The target was a DUF1801 domain-containing protein from Alteromonadaceae.

Target sequence: MSELKTRPTDAAVADFIQSVESKRRREDAWLLLKLFKSVTGKDPVMWGQSIIGYGTYTYTLANGKQNQFMRSGFSPRKQNMSVYVGAGMSENPQLLERLGKHKTSKACLYINKLDDIDLSVLEELIRADLAVMEQRYPE

Starting binder: QNKKKDDRYFPVDSDEDIEADFRMLLRMTGPEGAKELVLSYVKEVLEARPDMSEEQREQLVRVAKRFIKEDLQ

The two are predicted to dock like this:
Amino acid sequence: MSELKTRPTDAAVADFIQSVESKRRREDAWLLLKLFKSVTGKDPVMWGQSIIGYGTYTYTLANGKQNQFMRSGFSPRKQNMSVYVGAGMSENPQLLERLGKHKTSKACLYINKLDDIDLSVLEELIRADLAVMEQRYPE
Amino acid sequence: QNKKKDDRYFPVDSDEDIEADFRMLLRMTGPEGAKELVLSYVKEVLEARPDMSEEQREQLVRVAKRFIKEDLQ
Repeated sequence: MSELKTRPTDAAVADFIQSVESKRRREDAWLLLKLFKSVTGKDPVMWGQSIIGYGTYTYTLANGKQNQFMRSGFSPRKQNMSVYVGAGMSENPQLLERLGKHKTSKACLYINKLDDIDLSVLEELIRADLAVMEQRYPE
Repeated sequence: QNKKKDDRYFPVDSDEDIEADFRMLLRMTGPEGAKELVLSYVKEVLEARPDMSEEQREQLVRVAKRFIKEDLQ
């Protein structure tokens, strides 16, 4: 039984990225890994089977149970690159107009390839998302 | 016709991956608002991905129901 722990290291993340079949998705994943490290100052951790996360937050349910999850991150999936910047997008919809080709849900930004977007705008989105997270879940 | 099954080398959306998406919605509102966002998210995905198989659509709905019941209450 696996646990959601902070023990998985850069090696586990690197092994996962190397397992991604698409060369372009792997190259994009390496770029995002560097970008998130630069923005967060944190080392990545695997969450579940495919999610690369940075930092944590804790939330309490109505029944008093506490759960923990990543503050931010991304997931190189077969169909797209998922980037978890929902709060940043909600607070800064004008950044999406500058970003380039993408799709969204309330939780996620979906990108086919990083060549379709402006990485400096993506960096702005990641920073904006983390600012919202810091306000809601102060370290 | 031999359909390839090389999806072992890349992530496929698992129940765990879907739950992670739902947990990221909690970041936006906390648990009190998350049910509405999860339901809205599911609706958005189903509308944006008409290419999803019946099995994938059923999986998304089932995981959402379980998440609402078990992780938000």

All structures and substitution effects were predicted by computation, and none was measured experimentally.

## Step 1: Helices 1 and 3

D17E, R23V and D71Q gave a predicted improvement on the starting binder. In helix 1, the longer Glu17 kept a hydrogen bond to target Ser50 and also reached Ile51 and Arg77. Val23 traded hydrogen bonds for hydrophobic packing against target Leu4, Tyr59 and Phe69. In helix 3, Gln71 turned a marginal contact into packing and hydrogen bonds to target Ser2 and Asn67. All three were carried forward as the running best.

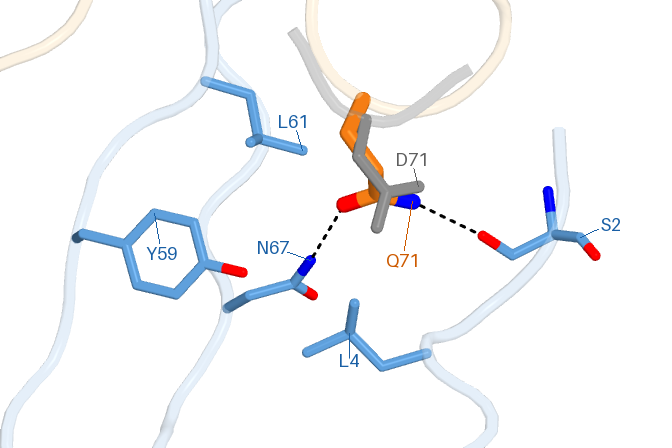
D71Q near target Ser2, Leu4 and Asn67, with the old side chain gray, the new one orange and target residues blue. Only one of the repeated predictions is pictured each time, with dashes for its possible hydrogen bonds; the text counts only contacts that most of the models share.

## Step 2: Three glutamates

Against the running best, the E16L, E19W and E44W variant lost predicted affinity. Leu16 and Trp19 gave up hydrogen bonds around target Thr6, while Trp44 in helix 2 lost a salt bridge to target Lys106. The binder shifted, suggesting that bulky nonpolar groups suited these polar sites poorly.

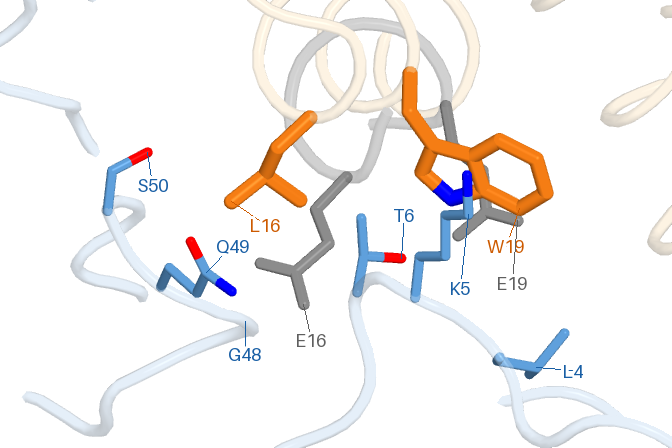
E16L and E19W near target Lys5, Thr6 and Gln49.

## Step 3: Polar replacements

With V12D, M24N and R27Q applied, predicted binding stayed about flat. Asn24 touched target Ala107 instead of the hydrophobic Phe69, Met70 and Tyr84. Gln27 lost the salt bridge to target Asp129 but hydrogen-bonded to Tyr57, possibly compensating. Loop residue Asp12 only grazed target Lys78. None was retained.

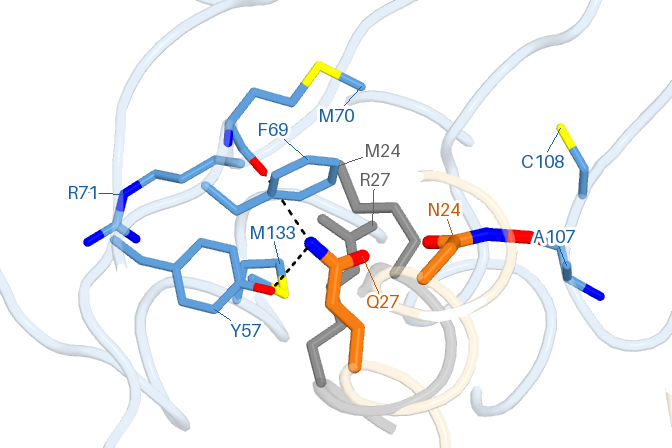
R27Q and M24N near target Tyr57, Phe69 and Ala107.

## Step 4: Positions 24 and 70

M24E and E70W brought essentially no predicted change from the running best, which stood. Glu24 placed a negative charge near target Asp129, while Trp70 exchanged a hydrogen bond to target Ser2 for packing around Leu4, Tyr59 and Leu61. A cost and a gain may have cancelled.

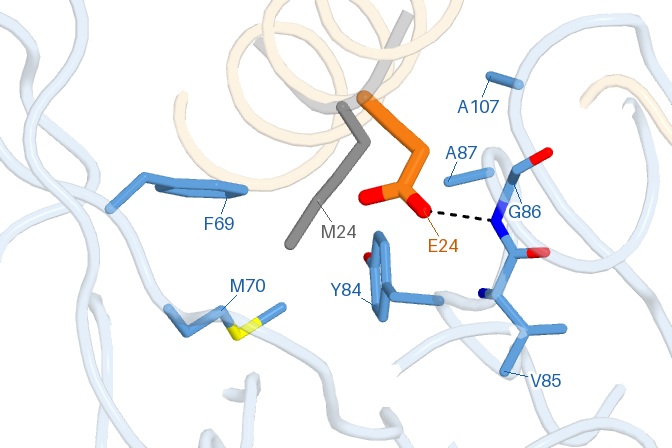
M24E near target Tyr84, Gly86 and Ala107.

## Step 5: Positions 27 and 70

The R27Y and E70M variant roughly tied the running best on computed affinity and was set aside. Tyr27 lost the salt bridge to target Asp129 but rested against Ala87 and Arg136. Met70 packed against target Ser2 instead of hydrogen-bonding to it. Again, the binder's Arg27 appeared replaceable.

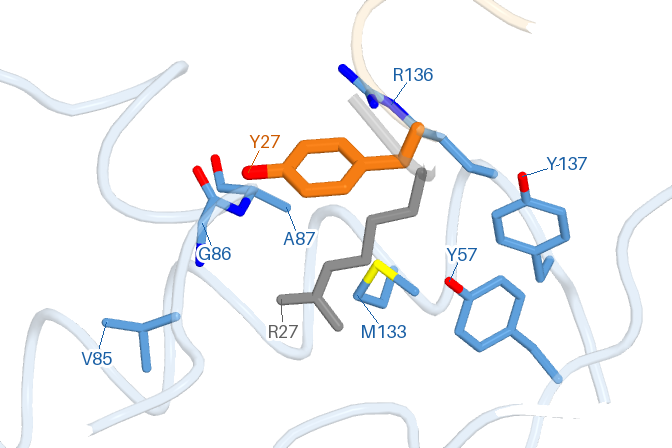
R27Y near target Ala87 and Arg136.

## Step 6: Two tyrosines

Applying Y9D and Y41I left modelled binding about level, and neither was kept. Loop residue Asp9 lost most contact with target Lys78 and Gln79, while position 41 in helix 2 switched from target Ser105 to Lys106. Both tyrosines seemed peripheral.

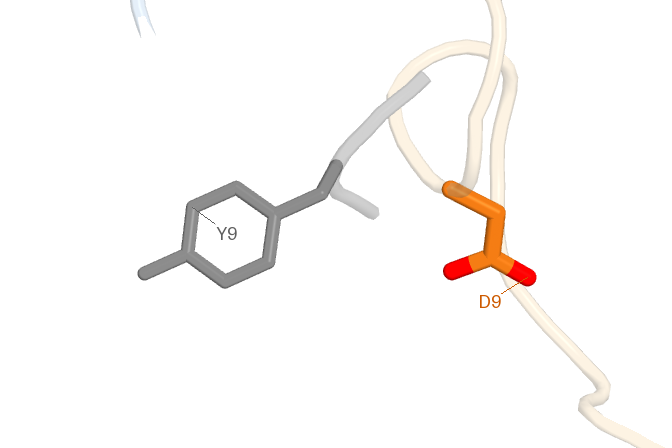
Y9D, with the old binder overlaid on the new pose and no target residue near enough to draw.

## Step 7: Helices 1 and 2

M24Q, M28V and V45Y produced no appreciable predicted change and were dropped. Gln24 left target Phe69 and Met70 but retained Tyr84. Val28 stayed against target Gly86, without the backbone hydrogen bond to Arg136, and Tyr45 found no lasting partner. The contacts did not explain why these losses were tolerated.

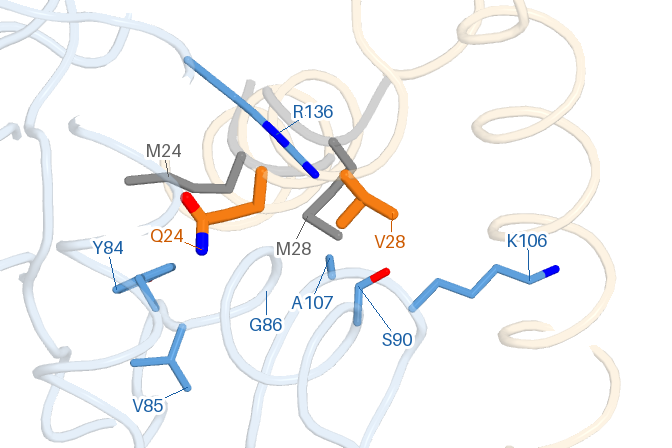
M24Q and M28V near target Tyr84, Gly86 and Arg136.

## Step 8: Positions 12 and 27

Against the running best, the V12E and R27Q variant won on predicted affinity. Position 12, previously unengaged, formed a salt bridge to target Lys78. Gln27 replaced arginine's polar network with a hydrogen bond to target Tyr57. Glutamate's reach might explain the contrast with step 3, but that variant also lacked the binder's Met24. Both substitutions were carried forward.

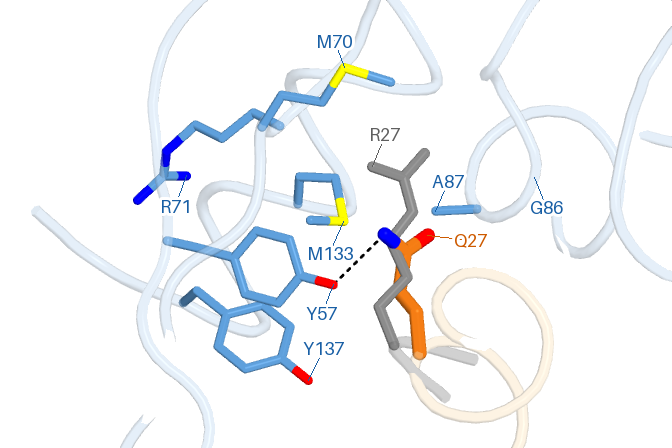
R27Q near target Tyr57 and Met133.

## Step 9: Where helices 1 and 2 meet

With Q27P, M28I and P31Q applied, predicted binding rose. Pro27 lost the hydrogen bond to target Tyr57 but nestled against Tyr57, Met133 and Tyr137, plausible partners for a compact nonpolar ring. Position 28 moved from target Lys106 to Gly86 and Ala107. Gln31 hydrogen-bonded to the backbone of target Thr60, where proline had made no stable contact. All three joined the running best.

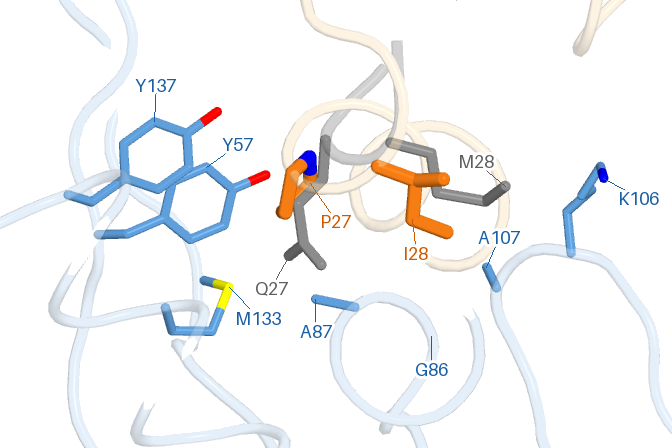
Q27P and M28I near target Tyr57, Gly86 and Met133.

## Step 10: Positions 8 and 71

R8L and Q71H marked a predicted regression from the running best. Loop residue Leu8 lost arginine's contacts with target Lys103, Thr104 and Tyr110. His71 kept a hydrogen bond to target Tyr59 but lost those to Ser2 and Asn67. Either loss could have mattered.

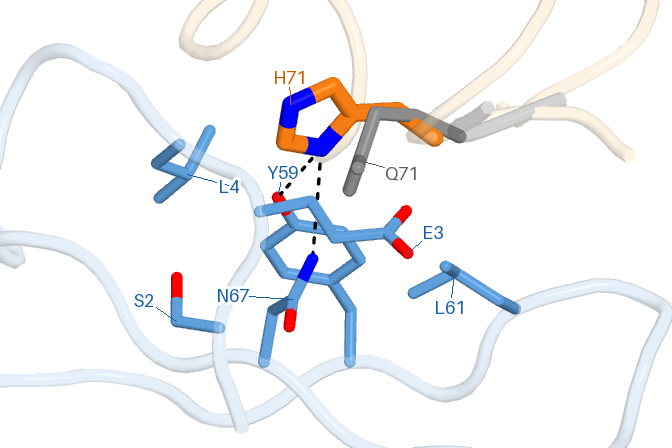
Q71H near target Ser2, Tyr59 and Asn67.

## Step 11: Positions 13 and 24

The D13G and M24Q variant lost heavily to the running best on computed affinity. Gly13 removed a salt bridge to target Arg77, and neighbouring loop contacts disappeared. Gln24 again left target Phe69 and Met70. Because step 7 had tolerated M24Q, glycine was the likelier cause, although the background differed.

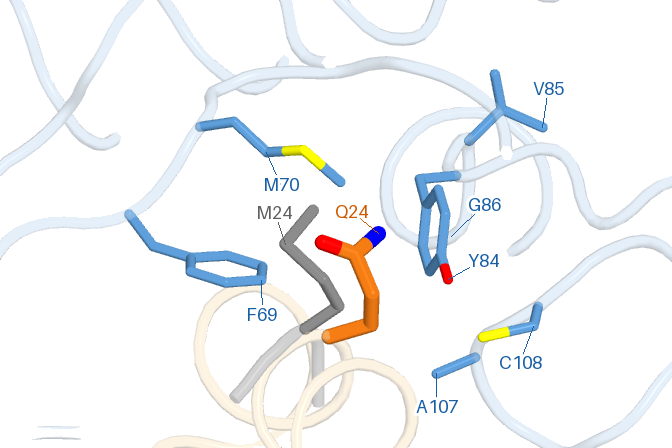
M24Q near target Phe69, Met70 and Tyr84.

## Step 12: Along helix 1

When D15L, D21G and L25R were applied, expected binding fell. Leu15 gained contact with target Lys5, and Arg25 kept leucine's partners, target Lys106 and Ala107. Gly21 was the probable liability: it lost a salt bridge to target Arg77 and a hydrogen bond to Tyr84, and glycine tends to destabilize helices.

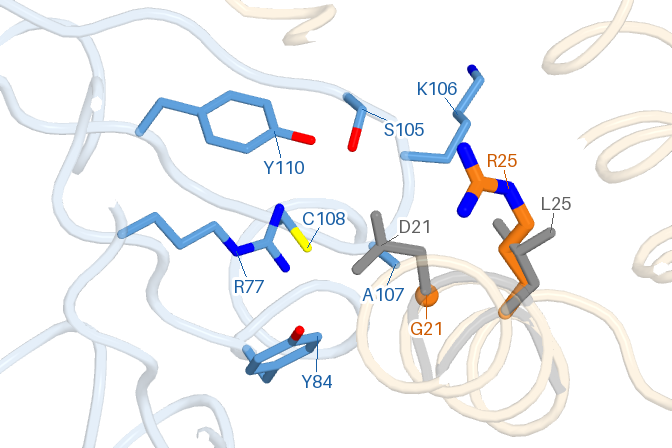
D21G and L25R near target Arg77, Tyr84 and Lys106.

## Step 13: Positions 8, 19 and 37

R8F, E19V and L37Q amounted to a predicted setback. Phe8 packed around target Tyr110 but lost the hydrogen bond to Thr104. Val19 kept its packing yet could not reproduce glutamate's hydrogen bonds to target Lys5 and Thr6. Gln37 still touched target Lys106. The added packing apparently could not replace the polar contacts.

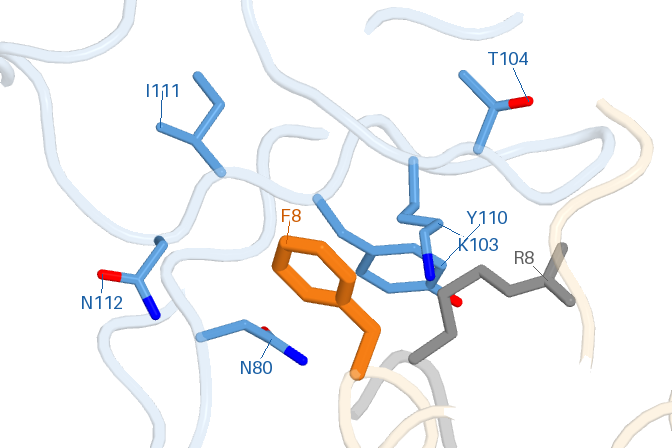
R8F near target Lys103, Thr104 and Tyr110.

## Step 14: Positions 26, 27 and 31

Against the running best, the L26F, P27V and Q31V variant lost substantial predicted affinity. Phe26 remained against target Tyr59, but Val27 left target Tyr57 and Tyr137. Val31 exchanged the hydrogen bond to target Thr60 for contact with Leu61. Hydrophobicity alone seemed insufficient here.

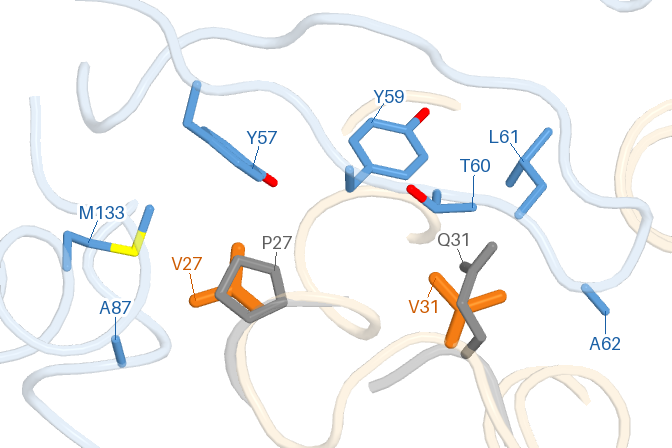
P27V and Q31V near target Tyr57, Thr60 and Leu61.

## Step 15: Positions 7, 28 and 66

With D7N, I28E and R66W applied, modelled binding dropped sharply. Asn7 lost a salt bridge to target Lys103 and a backbone hydrogen bond to Asn80. Trp66 replaced a hydrogen bond to target Glu3 with packing. Glu28 gained hydrogen bonds and a salt bridge to target Arg136, perhaps too little to offset those losses and the cost of desolvating a charge.

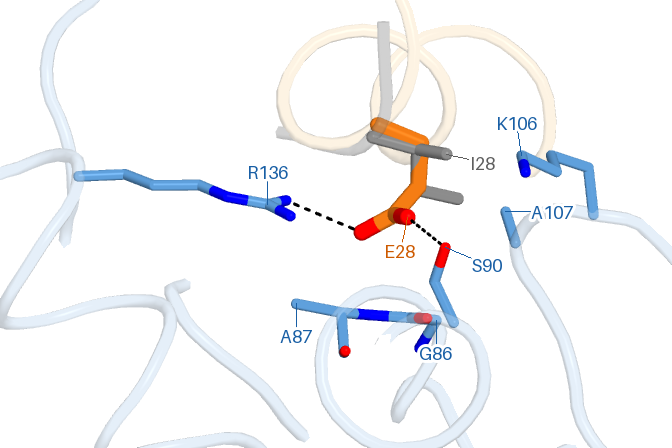
I28E near target Ala87, Ser90 and Arg136.

## Step 16: Positions 8 and 20

R8L and A20I caused a large predicted regression. Leu8 again disengaged. Ile20 added target Ile51 and Met70 to alanine's partners, but the binder's Asp21 lost its hydrogen bond to target Tyr84. Crowding at position 20 may have compounded the loop's loss.

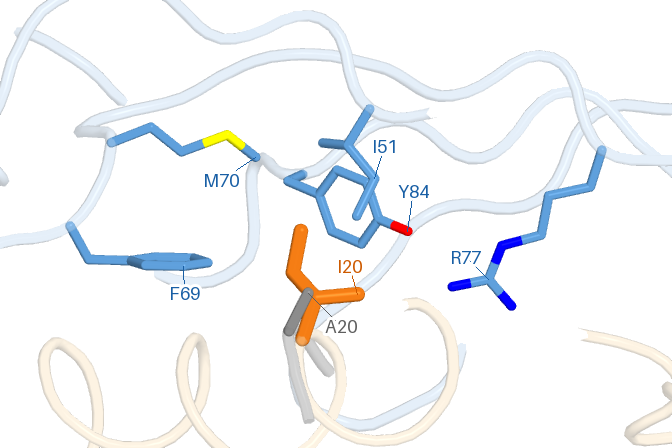
A20I near target Ile51, Phe69 and Tyr84.

## Step 17: Positions 10, 24 and 28

The F10W, M24Q and I28E variant fell far behind the running best on predicted affinity. Trp10 lost the loop's packing against target Lys78 and Gln79, Gln24 left target Phe69 and Met70, and Glu28 exchanged target Gly86 and Ala107 for a salt bridge to Arg136. The binder also shifted, obscuring individual contributions.

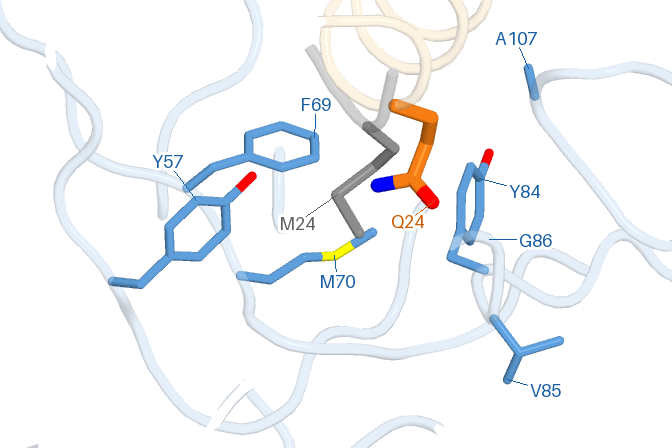
M24Q near target Phe69, Tyr84 and Ala107.

## Step 18: Positions 21, 27 and 28

Applying D21S, P27Q and I28M lowered predicted binding. Short, neutral Ser21 lost the bonds to target Arg77 and Tyr84. Gln27 and Met28 reversed part of step 9, giving up packing against target Tyr137, Gly86 and Ala107. Both sets of losses may have contributed.

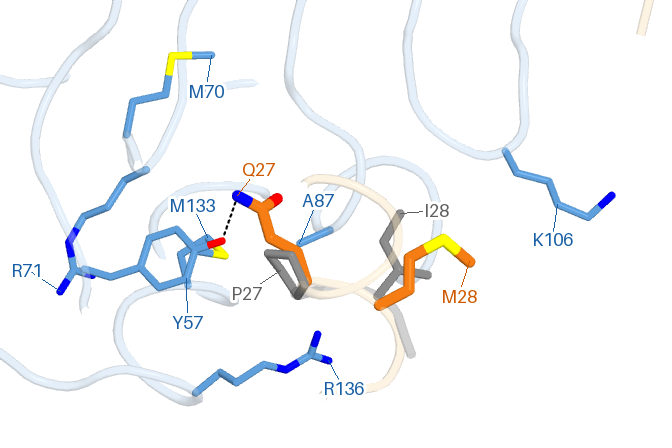
P27Q and I28M near target Tyr57, Met133 and Arg136.

## What the target favored

The best design came from step 9 and was predicted to bind far better than the start. It carried V12E, D17E, R23V, R27P, M28I, P31Q and D71Q.

Final binder: QNKKKDDRYFPEDSDEEIEADFVMLLPITGQEGAKELVLSYVKEVLEARPDMSEEQREQLVRVAKRFIKEQLQ

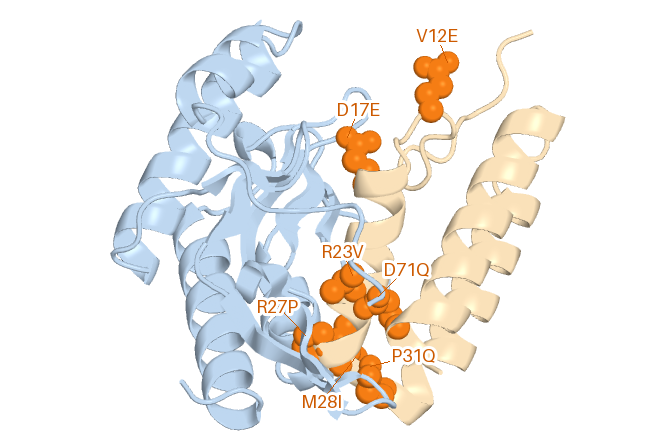
The final complex, with the target pale blue, the binder pale orange and substituted side chains as orange spheres.

Because substitutions came in groups, individual preferences remained inferences. The predictions favored a closely fitting nonpolar face on helix 1: small Ala20 and Val23 against target Phe69, Pro27 among target Tyr57, Met133 and Tyr137, and Ile28 against target Gly86 and Ala107. Methionine suited position 24, although earlier backgrounds tolerated polar replacements.

Around this face, they favored acidic residues at binder positions 13 and 21 for target Arg77, and at 7 for target Lys103. Hydrogen-bonding side chains suited binder positions 16, 17, 19, 31 and 71, while the binder's Arg8 and Phe10 held its loop against the target.

The predictions disfavored variants that traded these polar anchors for glycine or hydrophobic groups, enlarged binder positions 10 or 20, or placed glutamate at 28, even when new contacts appeared.